# Mutating a minibinder against a Nocardioides adenosylcobinamide amidohydrolase

The target is an adenosylcobinamide amidohydrolase from Nocardioides, or possibly one domain of it. The site is made mostly of loops and mixes exposed hydrophobic side chains with charged ones.

Target sequence: MTAGATILPPGPDHRHVLVWRFGEPVQALSSASVGGGFTTPSWLLNIGVPHDYSRIDLDQHAATIATGRDLRGPGIAMFTAVDVTRAEHVLVERASVCATVGVTRPTWAADPEAGHALWPGTINLVAQLPVALEPAAMVQALLAMTEAKTQALLEAQVPGTGTASDAITLVCPVAASTERFGGVRSTWGHRVAMATHAAVHRGLAAHPGRPR

The starting binder has 68 residues and three helices: NARQELGIRLARAVIRLAERDIAELRAEGDTPANREEISENQAIIRQFENFIQMFRNGVDDPNVLIQV

Folding the sequences together gives this model.
């Protein structure tokens, strides 16, 4: 069973927020800086922020938003300057992906010239699968999503592999029976890769930045 | 310290890119799309000016620039 996202209105220091509330126990794997890693969250936020956002107390900002919305227990928070009301939602054979895509100046991950240089922009991905995966299979599926994101960027002729702040969250139910494999040719790794690929392509098409 | 100076240098590089983009947009003409993009770049300049002040006030991790 997957949770639907709801949209929260803007508030102090933030724009619209996507909220997932998990009614049943879930296991998540996330690269988000707030609440990331392997975790059992009760909620997940993708927080829209203004383009001049400069807070560095991200844990506190997320906690304030969560408290104000009666979100209890542990959670995950992702941040984006992208308008989250324009998120792309894709379902492929029960694998669900929500993408907020904002790539103005992409990055190459292995760029020897990049050093510490960056530009604001990010791709935040939230995937939900209807089956439990073993921990290694969750890592495989998250890697498959990263590959699918990069494939979409390359196919759209974006000169980079992502942005400096991309984040991915994968959410699975907790169950006694678990899938051992999540790679690009496994049942769920391939499905989530296809959903990621489509969501990122749609997000790139809807966000036509000027060439740089 | 060297980490604070690095943070300031990186933030200034972003500001220079945003200023260049604004100049190019103004040269292209005054359209609603260009005005919106100029406004977004002006917000980015304010964002990174705030980061410079944070480095000057004691923040010493340049990775705080990697947030959104």
């Amino acid at each position: 069973m997957t949770a639907g996202a709801t949209i929260l209105p803007p508030g102090p220091d933030h724009r619209h927020v996507l909220v997932w509330r998990f009614g049943e126990p879930v296991q998540a794997l996330s690269s988000a800086s707030v609440g990331g890693g392997f975790t059992t969250p009760s909620w997940l936020l993708n927080i829209g922020v203004p383009h001049d956002y400069s807070r560095i107390d991200l844990d506190q900002h997320a906690a304030t938003i969560a408290t104000g919305r009666d979100l209890r227990g542990p959670g995950i928070a992702m941040f984006t300057a992208v308008d989250v009301t324009r998120a792309e939602h894709v379902l492929v054979e029960r694998a669900s992906v929500c993408a907020t895509v904002g790539v103005t100046r992409p990055t190459w991950a292995a760029d020897p010239e990049a050093g510490h240089a960056l530009w604001p922009g990010t791709i935040n991905l939230v995937a939900q699968l209807p089956v439990a995966l073993e921990p290694a299979a969750m890592v495989q599926a998250l890697l498959a999503m990263t590959e699918a994101k990069t494939q979409a960027l390359l196919e759209a002729q974006v000169p980079g592999t992502g942005t400096a702040s991309d984040a991915i969250t994968l959410v699975c139910p907790v169950a006694a029976s678990t899938e051992r494999f999540g790679g690009v040719r496994s049942t769920w790794g391939h499905r989530v890769a296809m959903a990621t690929h489509a969501a990122v392509h749609r997000g790139l098409a809807a966000h036509p930045g000027r060439p740089r | 310290n060297a980490r604070q100076e690095l943070g300031i240098r990186l933030a200034r590089a972003v500001i220079r890119l945003a200023e260049r983009d604004i100049a190019e947009l103004r040269a292209e003409g005054d359209t609603p799309a260009n005005r919106e993009e100029i406004s977004e770049n002006q917000a980015i300049i304010r964002q990174f000016e705030n980061f410079i002040q944070m480095f000057r006030n004691g923040v010493d991790d340049p990775n705080v620039l990697i947030q959104v």

Nothing here was tested at the bench: the structures and all changes in binding come from computation.

Binder helix 1 lays V14, L17 and A18 against target W119, and its acidic residues face target R105, R210 and R212. Helix 2 follows the target loop from H51 to I56, while short helix 3 and the tail reach target L118, A164, S165, F79 and T80. Each design is made from the baseline, meaning the best design so far, and compared with it. Mutations always refer to the binder.

## N50S

N50S is predicted to be harmless, with no real gain either. The asparagine on helix 2 hydrogen-bonds to target S54, whereas the shorter serine only grazes it. That bond appears to contribute little, as is common where water can substitute for a polar partner. The baseline keeps N50.

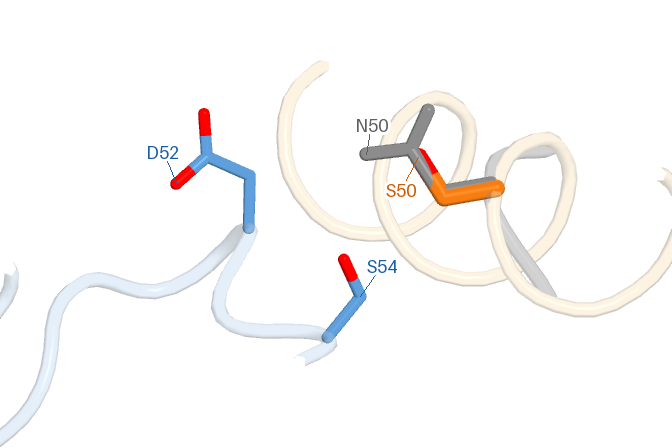
N50S beside target D52 and S54, with the old side chain in gray, the new one in orange and target residues in blue. Only one of the repeated predictions is pictured each time, with dashes for its possible hydrogen bonds; a bond that most other predictions lack is treated as absent in the text.

## E37D/Q47E

With E37D/Q47E, both on helix 2, the modelled interaction gets much weaker. E37 had leaned on target R210 and formed a salt bridge with R212. Q47 had rested against target D52 and Y53, hydrogen-bonding to the Y53 backbone. The variant cannot be placed reliably, so its contacts are unknown. Aspartate may fall short of the arginines, and a carboxylate at 47 may be repelled by D52, but the two effects cannot be separated. Neither mutation is kept.

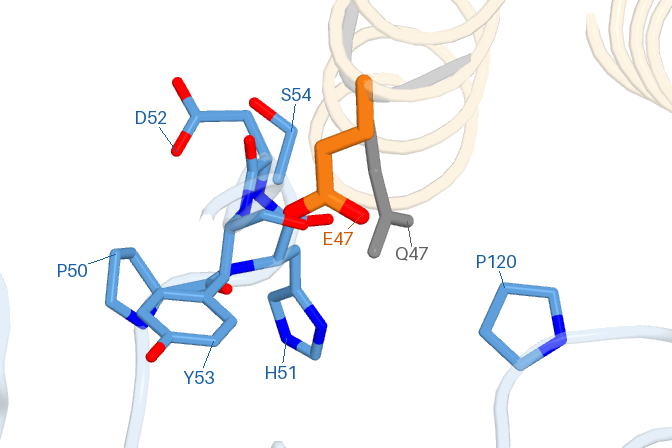
Q47E, laid onto the earlier design's pose, beside target H51, D52, Y53 and S54.

## F51D

F51D is predicted to be very harmful. The phenylalanine on helix 2 covers target S54 and I56, and with aspartate there the binder has no dependable placement. Losing the ring and bringing a charge up to an isoleucine would plausibly both be costly. F51 stays.

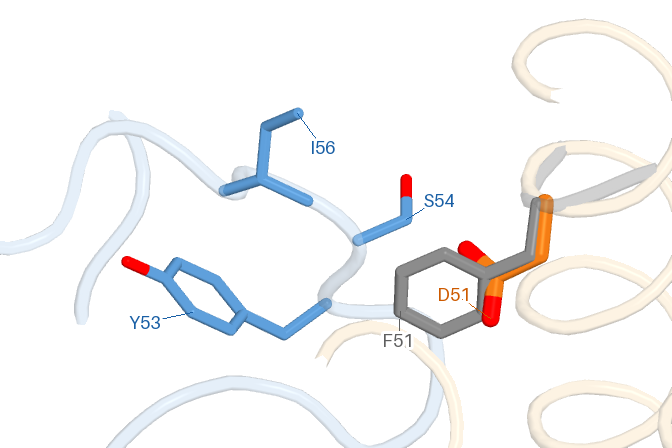
F51D, laid onto the earlier design's pose, near target Y53, S54 and I56.

## I44W

I44W weakens the modelled interaction. From the middle of helix 2, isoleucine fits against target W119 and P120. Tryptophan keeps P120 but trades W119 for T104. Farther off, binder D21 loses its salt bridge to target R210, and binder V68 its backbone hydrogen bond to target G121. The indole seems too large to sit where isoleucine does, and the baseline is unchanged.

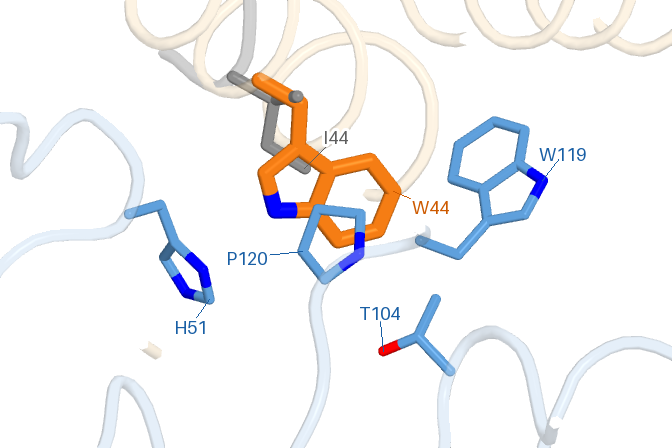
I44W among target H51, T104, W119 and P120.

## L10T/N50Y

The pair L10T/N50Y is predicted to be harmful. On helix 1, L10 has no persistent partner in this baseline, while threonine touches target L118. On helix 2, tyrosine rests against target S54 in place of the asparagine's hydrogen bond. The salt bridge from binder D21 to target R210 also goes. Serine already showed that the S54 bond is dispensable, so tyrosine's bulk or threonine's poorer helix propensity may matter more. Both mutations are dropped.

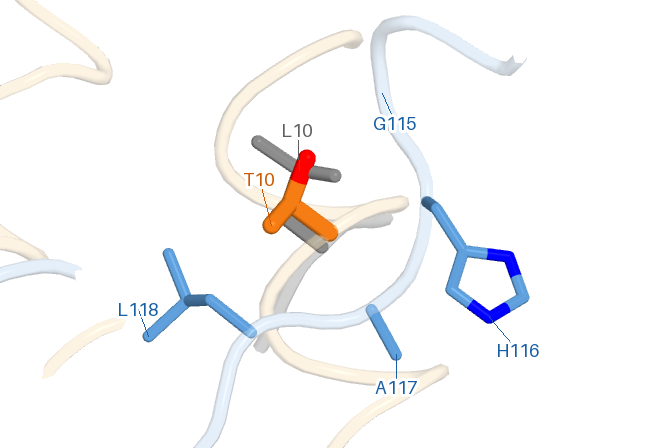
L10T near target G115, H116, A117 and L118.

## E37P/I44A

The modelled interaction gets weaker with E37P/I44A, both on helix 2. Proline gives up the glutamate's contacts with target R210 and R212. Alanine only brushes target H51 and P120 and no longer reaches W119, and binder V68 loses its backbone bond to target G121. A lost charge, a proline in a helix and an underfilled hydrophobic contact are all possible causes. The baseline retains E37 and I44.

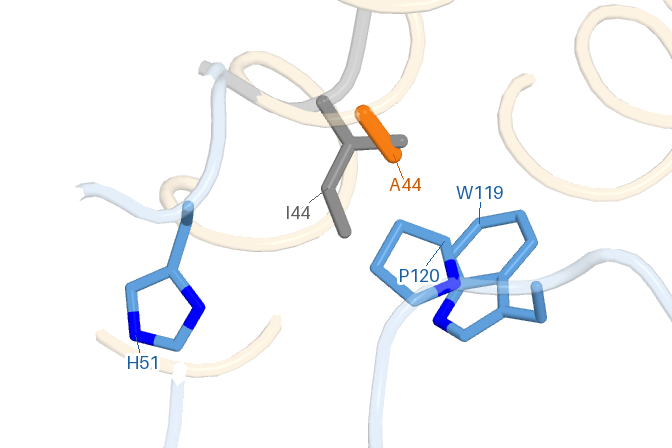
I44A facing target H51, W119 and P120.

## F51W

F51W makes the modelled interaction far weaker. The larger ring on helix 2 still touches target S54 and I56, but binder V59 and Q67 both lose contact with I56. Tryptophan probably crowds the cluster around that isoleucine. Taken with F51D, this suggests that the position needs both the hydrophobicity and the size of phenylalanine, which stays.

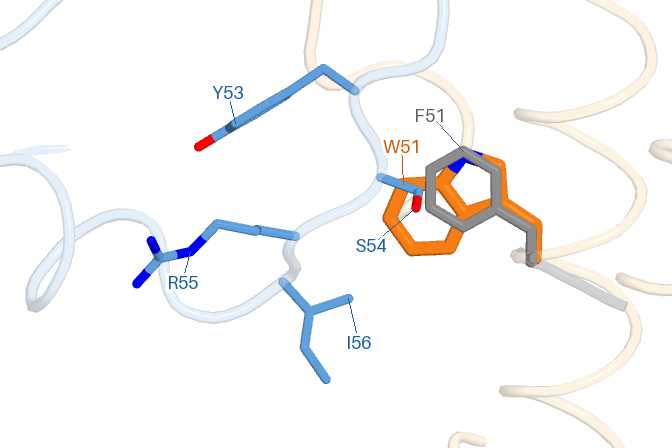
F51W beside target Y53, S54, R55 and I56.

## Q47R

Q47R is predicted to be helpful. Like glutamine, the arginine extends from helix 2 over target D52 and Y53 and hydrogen-bonds to the Y53 backbone. On helix 1, E24 gains a salt bridge to target R212, while D21 moves against R212 and loses its bridge to R210. A positive charge near acidic D52 is a reasonable explanation, although no salt bridge appears between them. This design becomes the baseline.

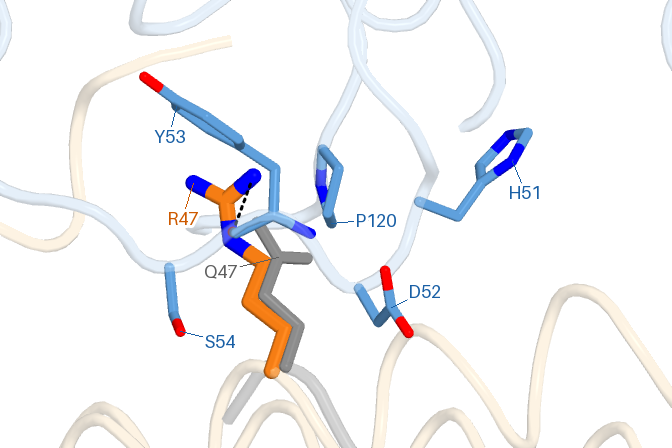
Q47R alongside target H51, D52, Y53, S54 and P120.

## R47N

Changing that same helix 2 residue with R47N leaves the modelled interaction much weaker. Asparagine hydrogen-bonds to the backbone of target H51 as well as Y53, and touches D52 and S54, although arginine's contact with the body of Y53 is gone. Those contacts hardly account for so large a loss. Length and positive charge may matter more here than an added hydrogen bond. R47 remains.

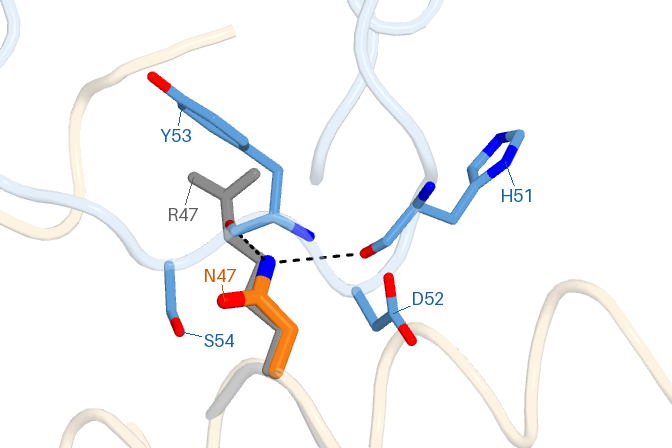
R47N next to target H51, D52, Y53 and S54.

## R47V

R47V is predicted to do considerable harm. Valine touches only target D52 and has no side-chain donor for the Y53 backbone. Its helix 2 neighbours E40 and A43 lose target H51, and binder D21 loses its close contact with target R212. A short, branched side chain apparently cannot hold this helix against the loop, so the baseline keeps arginine.

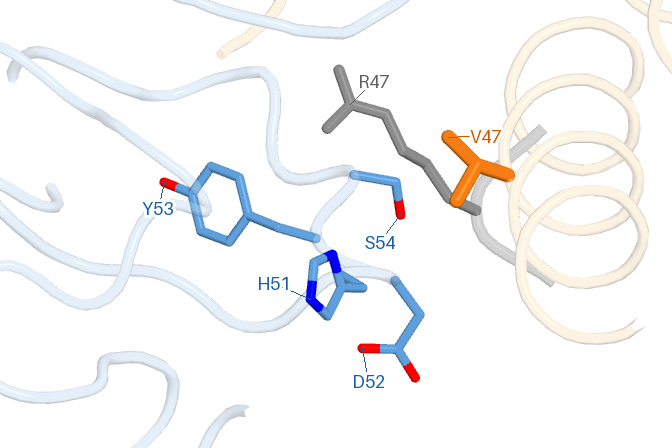
R47V opposite target H51, D52, Y53 and S54.

## N41F/R46H

Together, N41F/R46H on helix 2 weaken the modelled interaction. N41 touches target W119 in this baseline, and phenylalanine keeps that contact while adding T104. Histidine at 46, shorter and mostly neutral, loses the arginine's salt bridge to target D52 and finds no other partner. The missing bridge is the more obvious suspect, but the new ring could also contribute. Neither is carried forward.

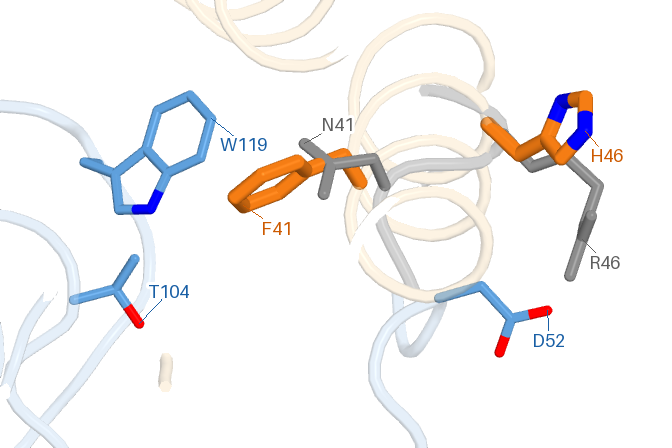
N41F/R46H with target D52, T104 and W119.

## V64I/I66T

V64I/I66T, on helix 3, leaves the modelled interaction about the same. Isoleucine at 64 meets target I56 as valine did. Threonine at 66 keeps target L118 but lets go of A164 and S165. Elsewhere, binder D21 and V68 slip away from target R212 and V49, respectively. This edge seems tolerant of similarly branched residues, unless the two mutations offset each other. The baseline stands.

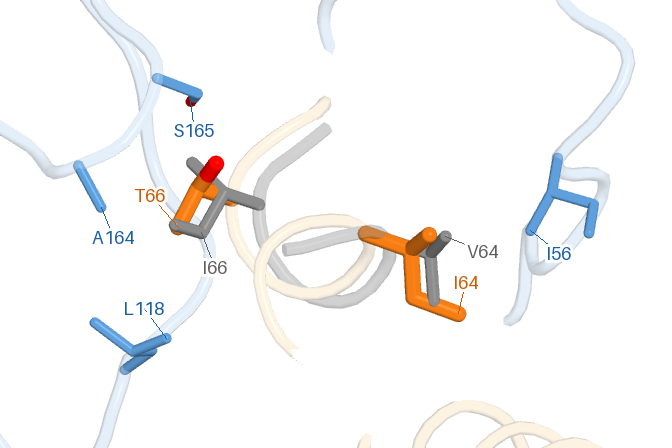
V64I/I66T near target I56, L118, A164 and S165.

## L25I/N41H

L25I/N41H is predicted to be harmless but no improvement. On helix 1, isoleucine takes over leucine's contact with target R210, and on helix 2, histidine takes over asparagine's with W119. Binder D21 loses close contact with target R212, as does binder R47 with the body of target Y53. Each replacement preserves its partner and broad chemical character, which may explain the tolerance. Neither is adopted.

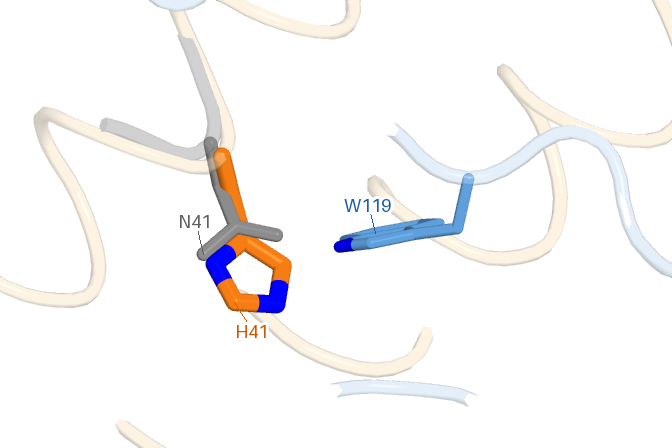
N41H beside target W119.

## A43G/Q67L

With A43G/Q67L the modelled interaction gets stronger. On helix 2, alanine had rested against target H51 and D52, which glycine scarcely reaches. In the tail, Q67 had touched target L58 and hydrogen-bonded to the R55 backbone; leucine gives up that bond and nestles against both I56 and L58. Binder R47 and N50 gain contact with target S54, and binder E24 bridges to target R210, while the D21 contact with R212 and the V68 contact with V49 lapse.

Leucine suits its two aliphatic partners, and glycine may let helix 2 settle closer to the loop. Neither mutation is tested alone, so the credit belongs to the pair, and both enter the baseline.

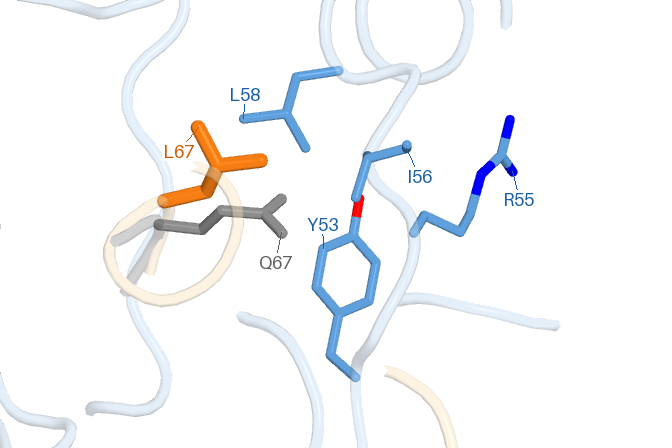
Q67L among target Y53, R55, I56 and L58.

## N1S

N1S makes no appreciable difference to the modelled interaction. Neither asparagine nor serine engages the target from the binder's N-terminus, so exchanging these small polar residues has little to act on. The baseline keeps N1.

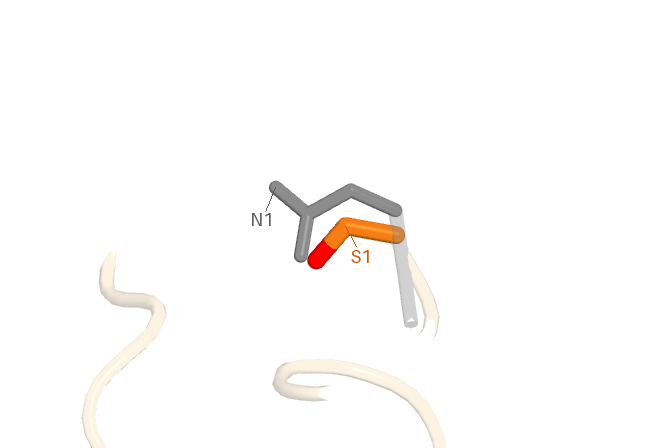
N1S, with no target residue close enough to be drawn.

## E49Q

E49Q is predicted to be harmless. This helix 2 position has no lasting contact with the target before or after, and removing its negative charge brings no evident benefit. E49 is retained.

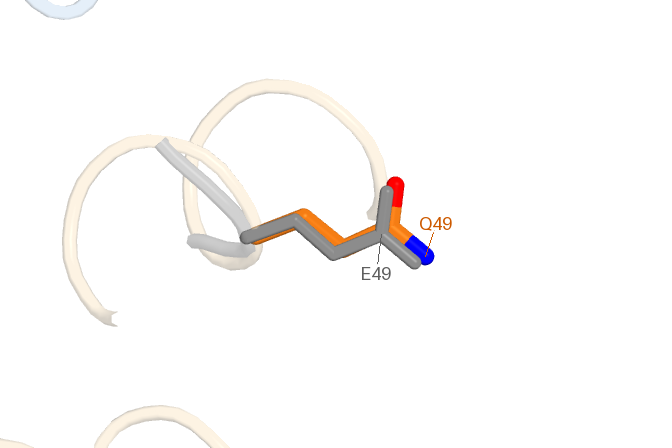
E49Q, with no target residue near enough to show.

## V14Y/L25M

The modelled interaction becomes far weaker with V14Y/L25M, both on helix 1. Tyrosine keeps valine's contacts with target L118 and W119 and adds a hydrogen bond to the L118 backbone. Methionine lies against target R210 as leucine did. Binder I44 gains target H51 and binder V68 regains target V49, while binder R47 loses target S54. The contacts do not explain the drop. Tyrosine may be too bulky for valine's place, but methionine cannot be cleared, and both are discarded.

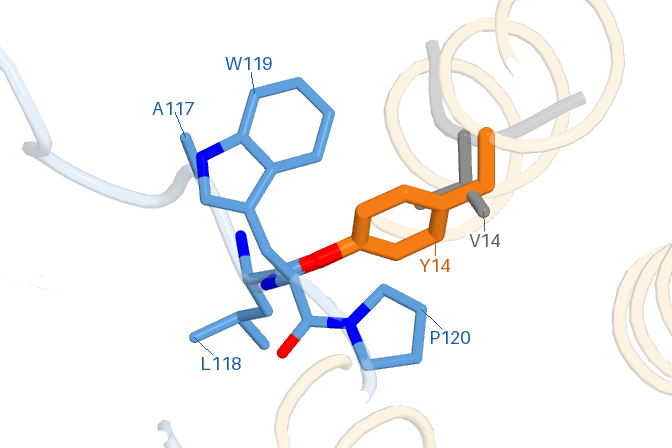
V14Y against target A117, L118, W119 and P120.

## L17D/L65W

L17D/L65W is predicted to be strongly harmful. On helix 1, leucine had lain against target R105 and W119; aspartate forms a salt bridge with R105 and still touches W119. On helix 3, tryptophan keeps leucine's contact with target L118 and adds A164, and the backbone of binder V68 gains a hydrogen bond to target S165. These gains may be outweighed by the cost of burying a carboxylate beside W119, or of fitting an indole at 65. The baseline stays as it is.

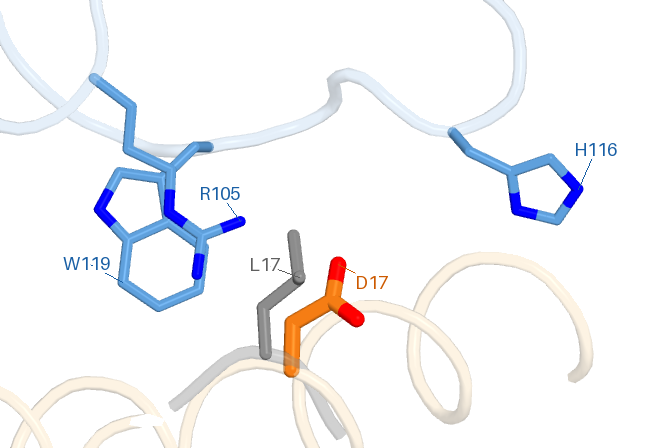
L17D near target R105, H116 and W119.

## The best design

The best design carries A43G/Q47R/Q67L. Its modelled interaction is far stronger than that of the starting binder, and its interface is predicted with confidence.

Final sequence: NARQELGIRLARAVIRLAERDIAELRAEGDTPANREEISENQGIIRRFENFIQMFRNGVDDPNVLILV

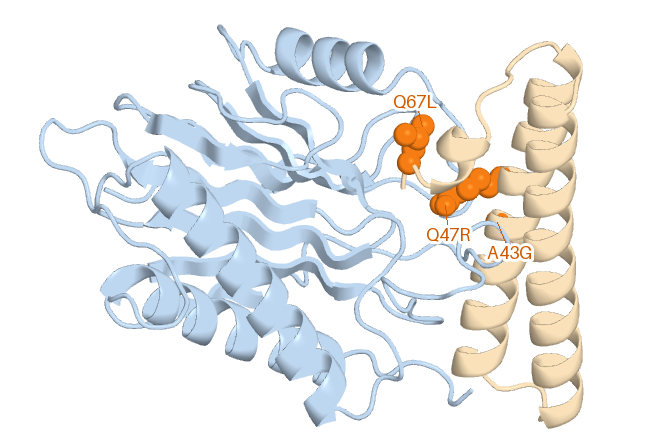
The whole final complex, with the target in pale blue, the binder in pale orange and the side chains that differ from the start as orange spheres.

## What this target wants from a binder

The predictions favor hydrophobic side chains of closely matched size on the target's exposed nonpolar residues. Binder V14, L17, A18, I44, F48 and L65 cover target L118, W119 and P120. Binder F51 and M54 lie on target S54, while V59, V64 and L67 gather around target I56, with L67 also reaching L58. Binder V68 meets target Y53, F79 and T80. The clearest preferences are phenylalanine at 51 and isoleucine at 44; leucine at 67 is supported only together with glycine at 43.

Along the target loop around D52, the predictions favor long, positive side chains. Binder R47 hydrogen-bonds to the backbone of target H51 and Y53, and binder R46 pairs with D52. Opposite target R105, R210 and R212, the best design keeps acidic D21, E24, E28 and E37, although their pairings shift between designs and none is mutated alone.

Binder positions 1, 49 and 50 tolerate conservative polar changes. The predictions argue against tryptophan at 44 or 51, aspartate at 51, and short side chains at 47. On the less certain evidence of paired mutations, they also discourage acids at 17 or 47 and large aromatics at 14 or 65. An extra hydrogen bond or salt bridge is a poor guide by itself, since several designs gain one and are still predicted to bind much more weakly.